# Reading a nanobody interface on thioredoxin

The nanobody covers a patch of thioredoxin made largely of loops, with an exposed tryptophan and methionine, an aspartate to one side, and short stretches of helix nearby.

Target sequence: MIDVKDANFDAEVIAKSKTVPVLVDFWAAWCGPCRMLGPVLEKLETDFAGKFILAKVNVDENMAVASKYAIMSIPNVKLFRNGEIIDQFVGALAEEAVKKFLSKHL

Starting nanobody: EVQLVESGGGLVQAGGSLRLSCAASGFTLSDYFSGWYRQAPGKQRVVVASIFISGTTLYPDSVKGRFTISRDNAKNTVYLQMNSLKPEDTAVYYCAKTDLYDPGKYHWGQGTQVTVSS

Backbone model:
């Protein structure tokens, strides 16, 4: 899991997604559902054993990236491959739903 | 009963300004994500400003520096101040809100037309 900022988003997400898919979680500290989803994503990163990288972007601290991706609501999760979003979801999904989402692409 | 009512649209010359208002009823606006979208004829509806529960505001590059979203909690109203308007800003503008616990479900206002003449 990597905490990603405006300054390193291109390196840690765009560039890195050319070699391994990067799952980006747009979140904020005040967001209760975000706090429920975060641990699920971290567990699945471990369970998938390097098949994807989890990147977390705090939207209150990283407004340039959040604006670029038109984030209107959170939690907002986007899967990047080869510098492009290949799938996404909004809201705190249960672990089994997130597994199904990931398995579709990994 | 959840309602969002937009007002303040109209015809304005390029370089001019407009202030849109969105009066919310049936809920406390500051407890939700809210924002402004626009839809030009034949185009998809796109976000032009959002304000999070925390007060954080986000803008796409196309309007950044020209548009400002703000919220008046006492009036349960969200605003869009639009400055330096261009003909490409011509669209129907919609106020929207979505819930923290059901963020895929949007409630929309009826829309207000903004027309920017050259």
């Amino acid at each position: 899991m990597i905490d990603v900022k405006d300054a390193n988003f291109d390196a840690e997400v765009i560039a890195k997604s050319k070699t391994v898919p990067v799952l980006v979680d747009f979140w904020a500290a005040w967001c209760g559902p975000c706090r429920m989803l975060g641990p699920v994503l971290e567990k699945l990163e471990t369970d998938f054993a390097g098949k994807f990288i989890l990147a977390k972007v705090n939207v209150d601290e990283n407004m340039a990236v959040a604006s670029k991706y038109a984030i209107m609501s959170i939690p907002n999760v986007k899967l990047f491959r080869n510098g492009e979003i290949i799938d996404q979801f909004v809201g705190a999904l249960a672990e089994e739903a997130v597994k199904k989402f990931l398995s579709k692409h990994l | 009963e959840v309602q969002l009512v937009e007002s303040g649209g109209g015809l304005v010359q390029a370089g001019g300004s407009l202030r849109l208002s969105c009066a919310a009823s049936g809920f406390t606006l500051s407890d939700y994500f809210s924002g402004w979208y626009r839809q030009a004829p034949g185009k998809q509806r796109v976000v032009v400003a959002s304000i999070f529960i925390s007060g954080t505001t986000l803008y796409p590059d196309s309007v950044k520096g020209r548009f400002t979203i703000s919220r008046d909690n006492a009036k349960n109203t969200v605003y869009l101040q639009m400055n330096s308007l261009k003909p490409e800003d011509t669209a129907v503008y919609y106020c929207a809100k979505t819930d923290l616990y059901d963020p895929g479900k949007y409630h929309w206002g009826q829309g207000t037309q903004v027309t920017v003449s050259s």

Numbering runs sequentially along each chain rather than by an antibody scheme, and residues belong to the binder unless marked as the target's. Every structure here is predicted, and every binding outcome is computed from those structures, not measured.

At the start, CDR2 covers target W30, D60 and the helix bearing M63, while CDR3 reaches target P33 and V90. A script makes each candidate from the incumbent, the best design so far.

## Around target W30 and S73

The first candidate is F33I+T57K+T98S+Y106F. F33 rests against target W30, S73 and I74, and Y106 against target M72, while T57 and T98 graze target M63 and S73, respectively. Here the set raises predicted binding, and it becomes the incumbent. I33 now meets target W30 and M72, F106 keeps the methionine contact, and S98 hydrogen-bonds to target S73. That bond may help, though no substitution can be credited alone.

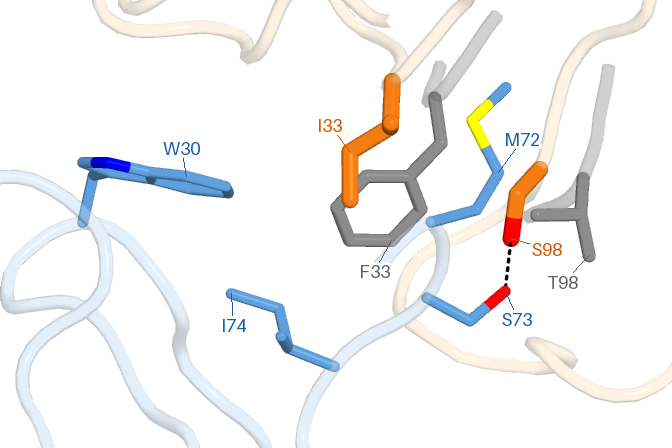
F33I+T98S is shown with old side chains in gray, new ones in orange, and target W30, M72, S73 and I74 in blue. In every panel, a dashed line is a polar contact in that particular model; some don't hold up in repeat predictions, and the text doesn't count them.

Next comes F52P+I53M+S54G+P103L. F52, I53 and S54 all touch target W30, S54 also bonds to target D60, and P103 lies on target V90 and G91. Under these substitutions, predicted affinity moves sharply downward, and the incumbent stays. No reliable pose emerges; losing an aromatic ring and a hydroxyl plausibly undermines CDR2's grip.

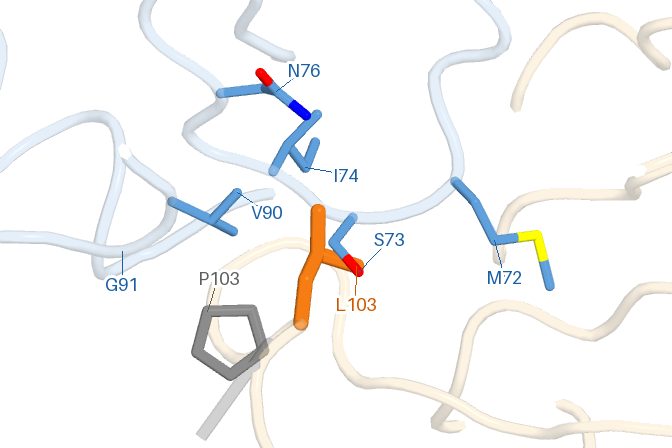
P103L is overlaid on the earlier pose near target S73, V90 and G91.

In Y32H+F106L, Y32 has no stable partner, whereas F106 leans on target M72. If this pair is introduced, binding is expected to be better, so both carry forward. H32 also lacks a partner and L106 only brushes target S73, leaving the gain unexplained by contacts.

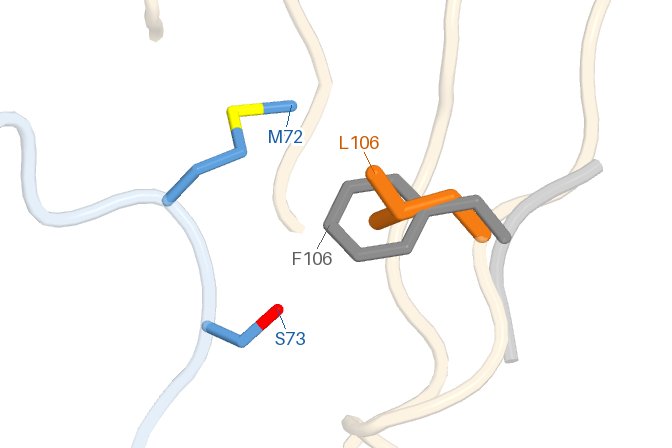
F106L appears beside target M72 and S73.

## CDR2 and neighboring CDR1

G35R+F52R+S54T+L106H replaces F52, nestled against target W30, V59 and I71, and S54, bonded to target W30 and D60. G35 and L106 only skim target M72 and S73, respectively. The computed call is much weaker binding than the incumbent's, with no dependable pose. Long, charged arginines probably suit these nonpolar surroundings badly.

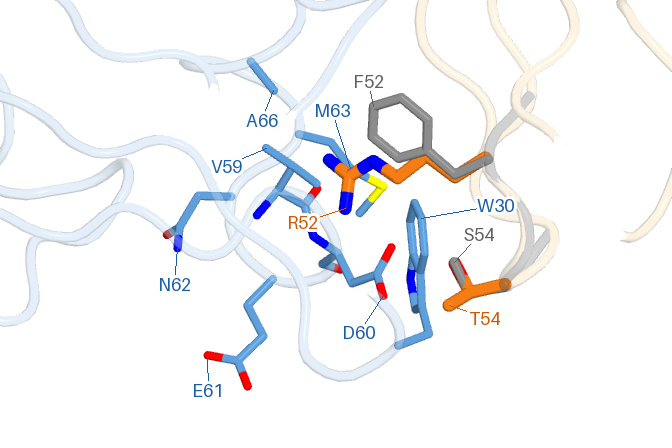
F52R+S54T is overlaid on the earlier pose near target W30, V59 and D60.

D31G removes a CDR1 carboxylate that has no lasting target contact. Here the substitution keeps predicted binding about steady, and it is not adopted. Glycine finds no partner either, suggesting that this side chain matters little.

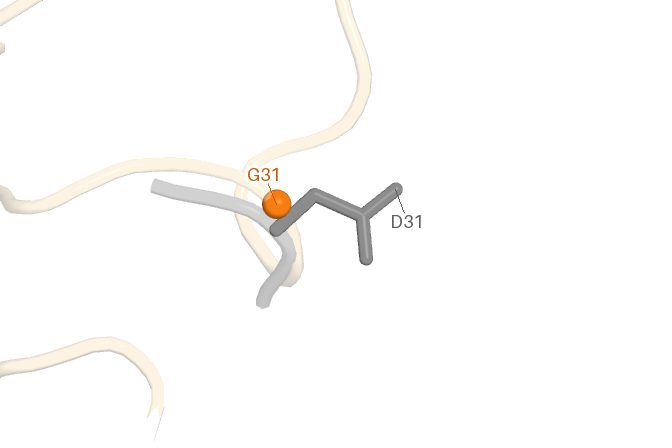
D31G is shown with no target residue near enough to draw.

F52H+I53V+T56Y+L58K alters two residues touching target W30, along with T56, bonded to target D60, and L58, which lies along target M63, A66 and S67. Under this set, modelled affinity falls steeply, and the candidate is dropped. Its placement is uncertain, perhaps because polar groups replace nonpolar packing while tyrosine crowds the aspartate.

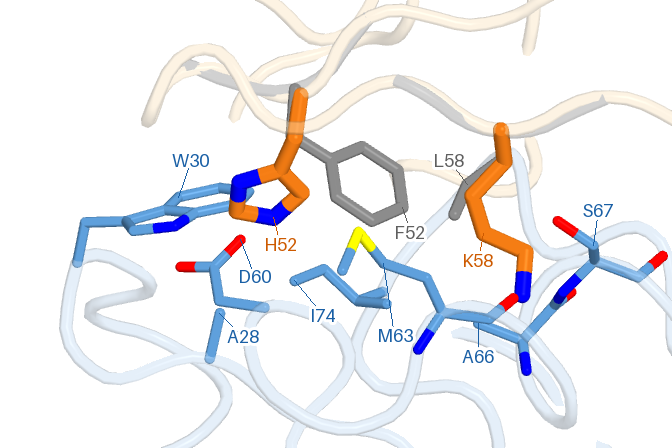
F52H+L58K is overlaid on the earlier pose near target W30, M63, A66 and S67.

T56L+S98A changes two hydroxyl-bearing residues, bonded respectively to target D60 and S73. If both substitutions are made, binding is predicted to be far poorer, so neither is kept. The model settles on no trustworthy pose. Neither new side chain can hydrogen-bond, a likely cause, although the two losses cannot be separated.

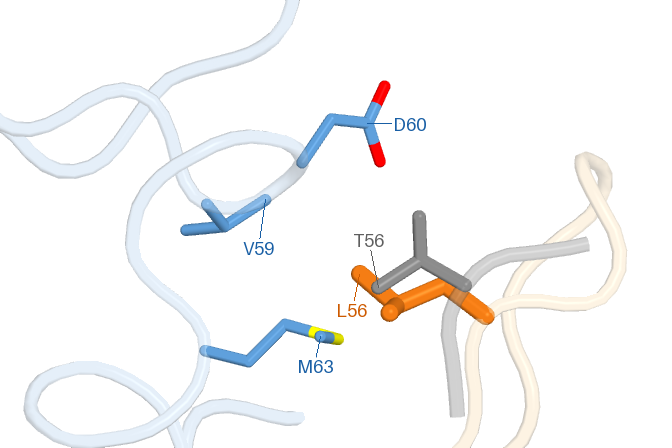
T56L appears with target V59, D60 and M63.

## Around target M72 and P33

In I33E+T56N+L100M+Y101H, I33 starts against target W30 and M72, T56 bonds to target D60, and L100 and Y101 cover target P33. The prediction is greatly weakened binding, and the incumbent stands. There is no credible pose to inspect, but placing a charge between tryptophan and methionine could be costly.

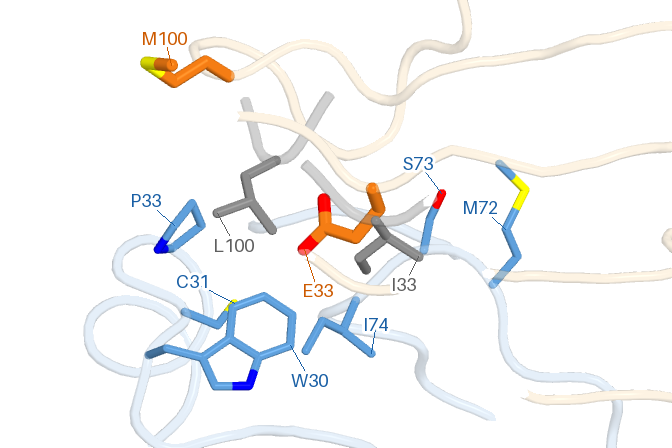
I33E+L100M appears with target W30, C31, P33 and M72.

G35L+Y59E replaces a glycine that grazes target M72 and a tyrosine linked to target S67 by a backbone hydrogen bond. Here the pair lowers predicted binding greatly and is discarded. The bound arrangement becomes uncertain. Leucine may not fit the glycine's space, or glutamate may unsettle the end of CDR2.

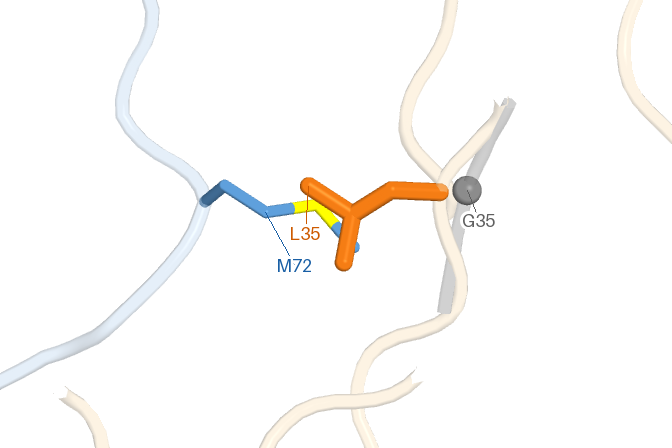
G35L is overlaid on the earlier pose beside target M72.

I33N+S34M+L100F+K105Y follows. I33 touches target W30 and M72, S34 skims that methionine, L100 meets target W30 and P33, and K105 has no regular partner. Under this set, predicted affinity hardly moves, and the incumbent remains.

N33 keeps target W30 and bonds to the backbone of target M72, a residue that F52 and L106 now also contact. Meanwhile F100 disengages, S98 loses its hydrogen bond, and Y101 and P103 release target P33 and V90, respectively. Gains around the methionine may offset these CDR3 losses.

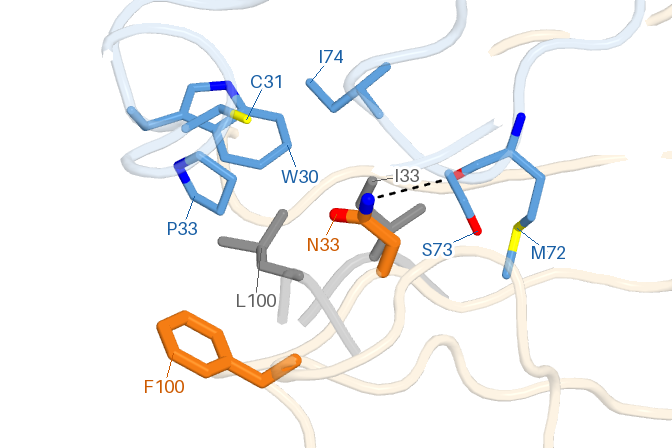
I33N+L100F appears with target W30, P33, M72 and S73.

## CDR3 and the edges of the interface

K105D reverses a charge at a position without steady target contact. If it is made, binding is expected to be better, and D105 joins the incumbent. The aspartate gains no direct partner, so contacts offer no explanation; longer-range electrostatics or loop shape might contribute.

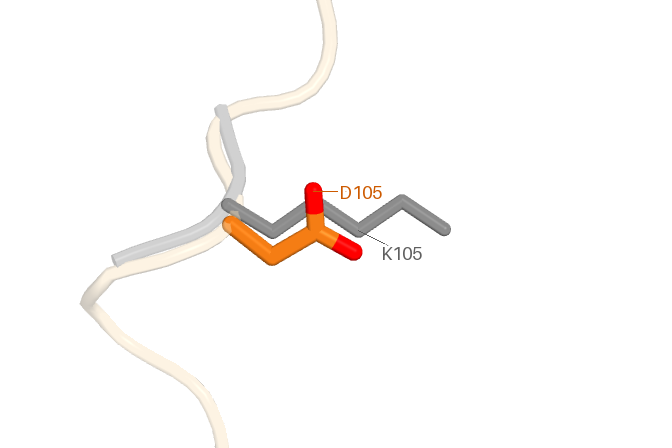
K105D is shown with no target residue within drawing range.

L58M+L100M exchanges two leucines: L58 lies on target M63, A66, S67 and I71, and L100 on target W30, C31 and P33. The computed verdict is much weaker binding, so the leucines stay. M100 retains the same partners, but M58 loses target M63, and S50 loses a hydrogen bond to the backbone of target I71. Branched leucine may seat the interface better than flexible methionine.

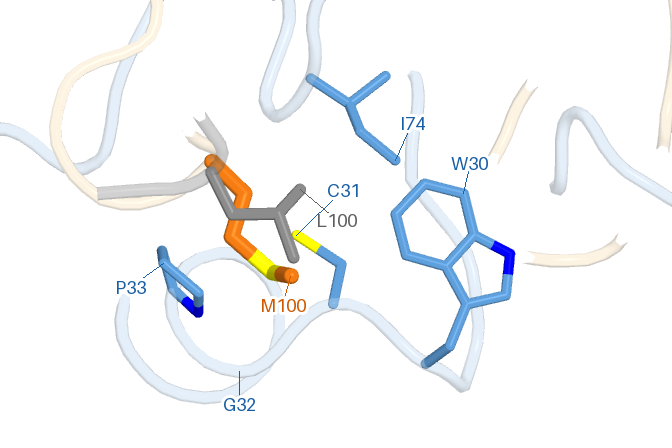
L100M appears with target W30, C31 and P33.

D31G+G104I involves D31, still without a partner, and G104, which brushes target V90. Here the pair leaves modelled binding essentially level and is not retained. Despite its bulk, I104 also only brushes the valine, apparently adding little packing.

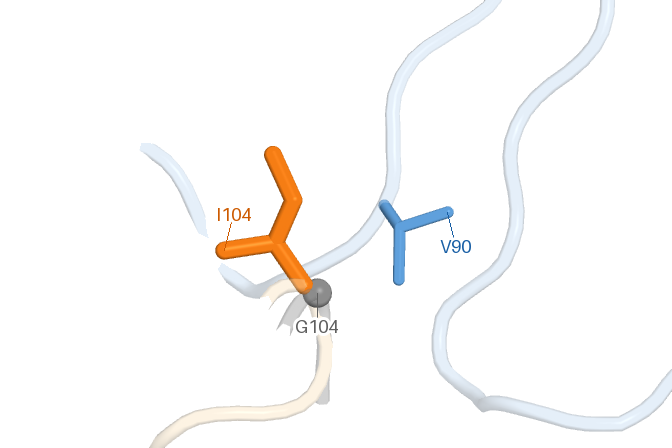
G104I appears beside target V90.

L29V+G104I combines the same substitution near target V90 with shortening L29, a CDR1 residue lacking stable target contact. Under this pair, predicted affinity moves upward, and both enter the incumbent. Contacts are unchanged and do not explain the gain. Comparison with the previous candidate points toward V29, perhaps through loop shape, but it may need I104.

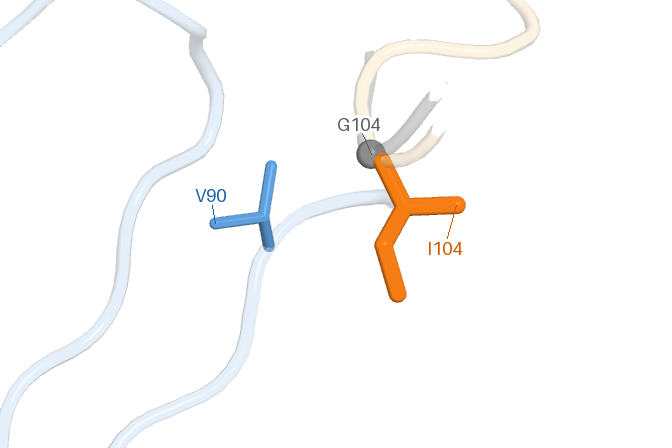
G104I is drawn next to target V90.

## The loops flanking target W30

In I33F+S34W+G35L+T56R, I33 begins against target W30 and M72, S34 and G35 graze the methionine, and T56 bonds to target D60. If these substitutions are made, binding is predicted to be much poorer, and the incumbent holds. No convincing pose results. Three adjacent enlargements may overcrowd CDR1, and arginine may be too long to replace the threonine's bond.

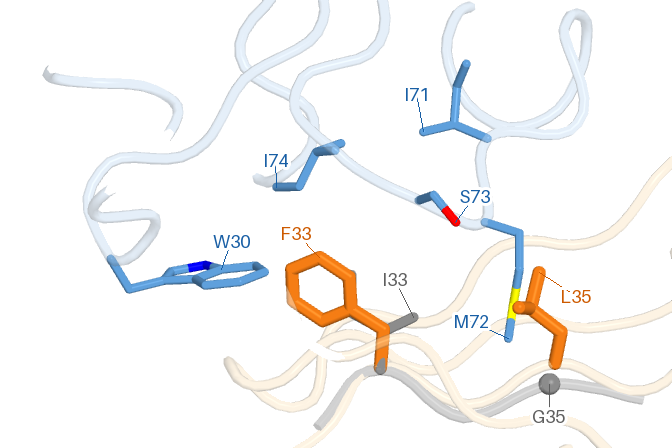
I33F+G35L is overlaid on the earlier pose near target W30, I71 and M72.

L100F alone replaces the leucine spanning target W30, C31 and P33. The predicted result is far weaker binding than the incumbent's, so leucine remains. F100 keeps target W30 but trades the other two for target I74. Hydrogen bonds from S50 to target I71 and from the P103 backbone to target S73 vanish, as does T56's packing against target D60. The ring probably shifts the interface. It also loses target P33 in the earlier neutral candidate, where accompanying substitutions may compensate.

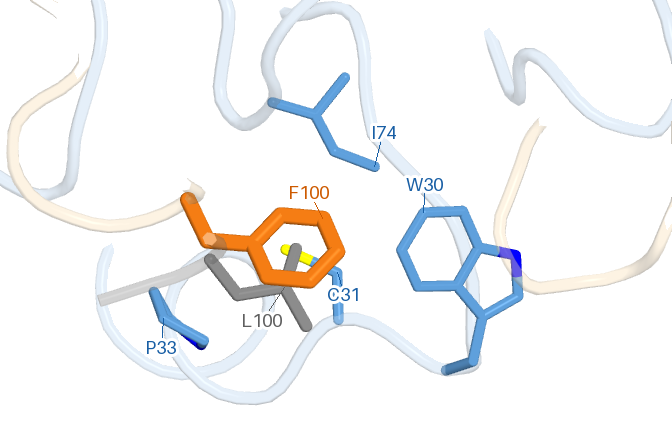
L100F appears with target W30, C31, P33 and I74.

## The whole interface

The best design carries L29V+Y32H+F33I+T57K+T98S+G104I+K105D+Y106L. It has a confidently modelled interface and is predicted to bind far better than the start.

Final nanobody: EVQLVESGGGLVQAGGSLRLSCAASGFTVSDHISGWYRQAPGKQRVVVASIFISGTKLYPDSVKGRFTISRDNAKNTVYLQMNSLKPEDTAVYYCAKSDLYDPIDLHWGQGTQVTVSS

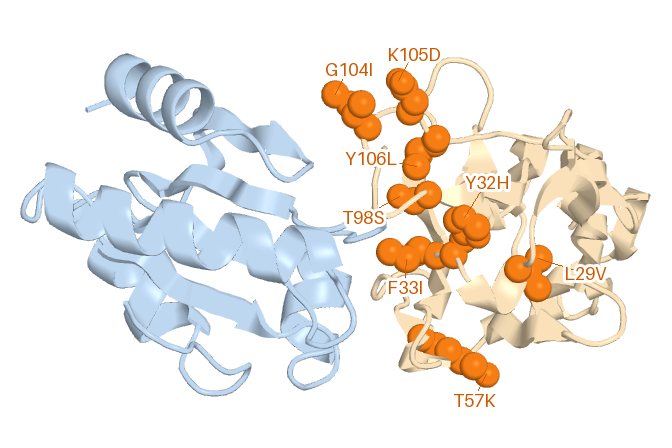
The final complex shows thioredoxin in pale blue and the nanobody in pale orange, with side chains changed from the start as orange spheres.

The predictions favor close nonpolar packing around target W30, supplied by aromatic F52 and branched I33, I53 and L100. They also favor keeping L58 along the target M63 helix, L100 and Y101 over target P33, and P103 against target V90 and G91. Small hydroxyl side chains suit the polar sites: S54 and T56 at target D60, S98 at target S73, and S50 at the target I71 backbone. Away from direct contact, aspartate is preferred to lysine at binder position 105.

The predictions disfavor L100F on its own. They also argue against bulk at binder position 35, charge at 33, 52 or 58, and replacing T56, although these warnings rest on substitutions made in groups.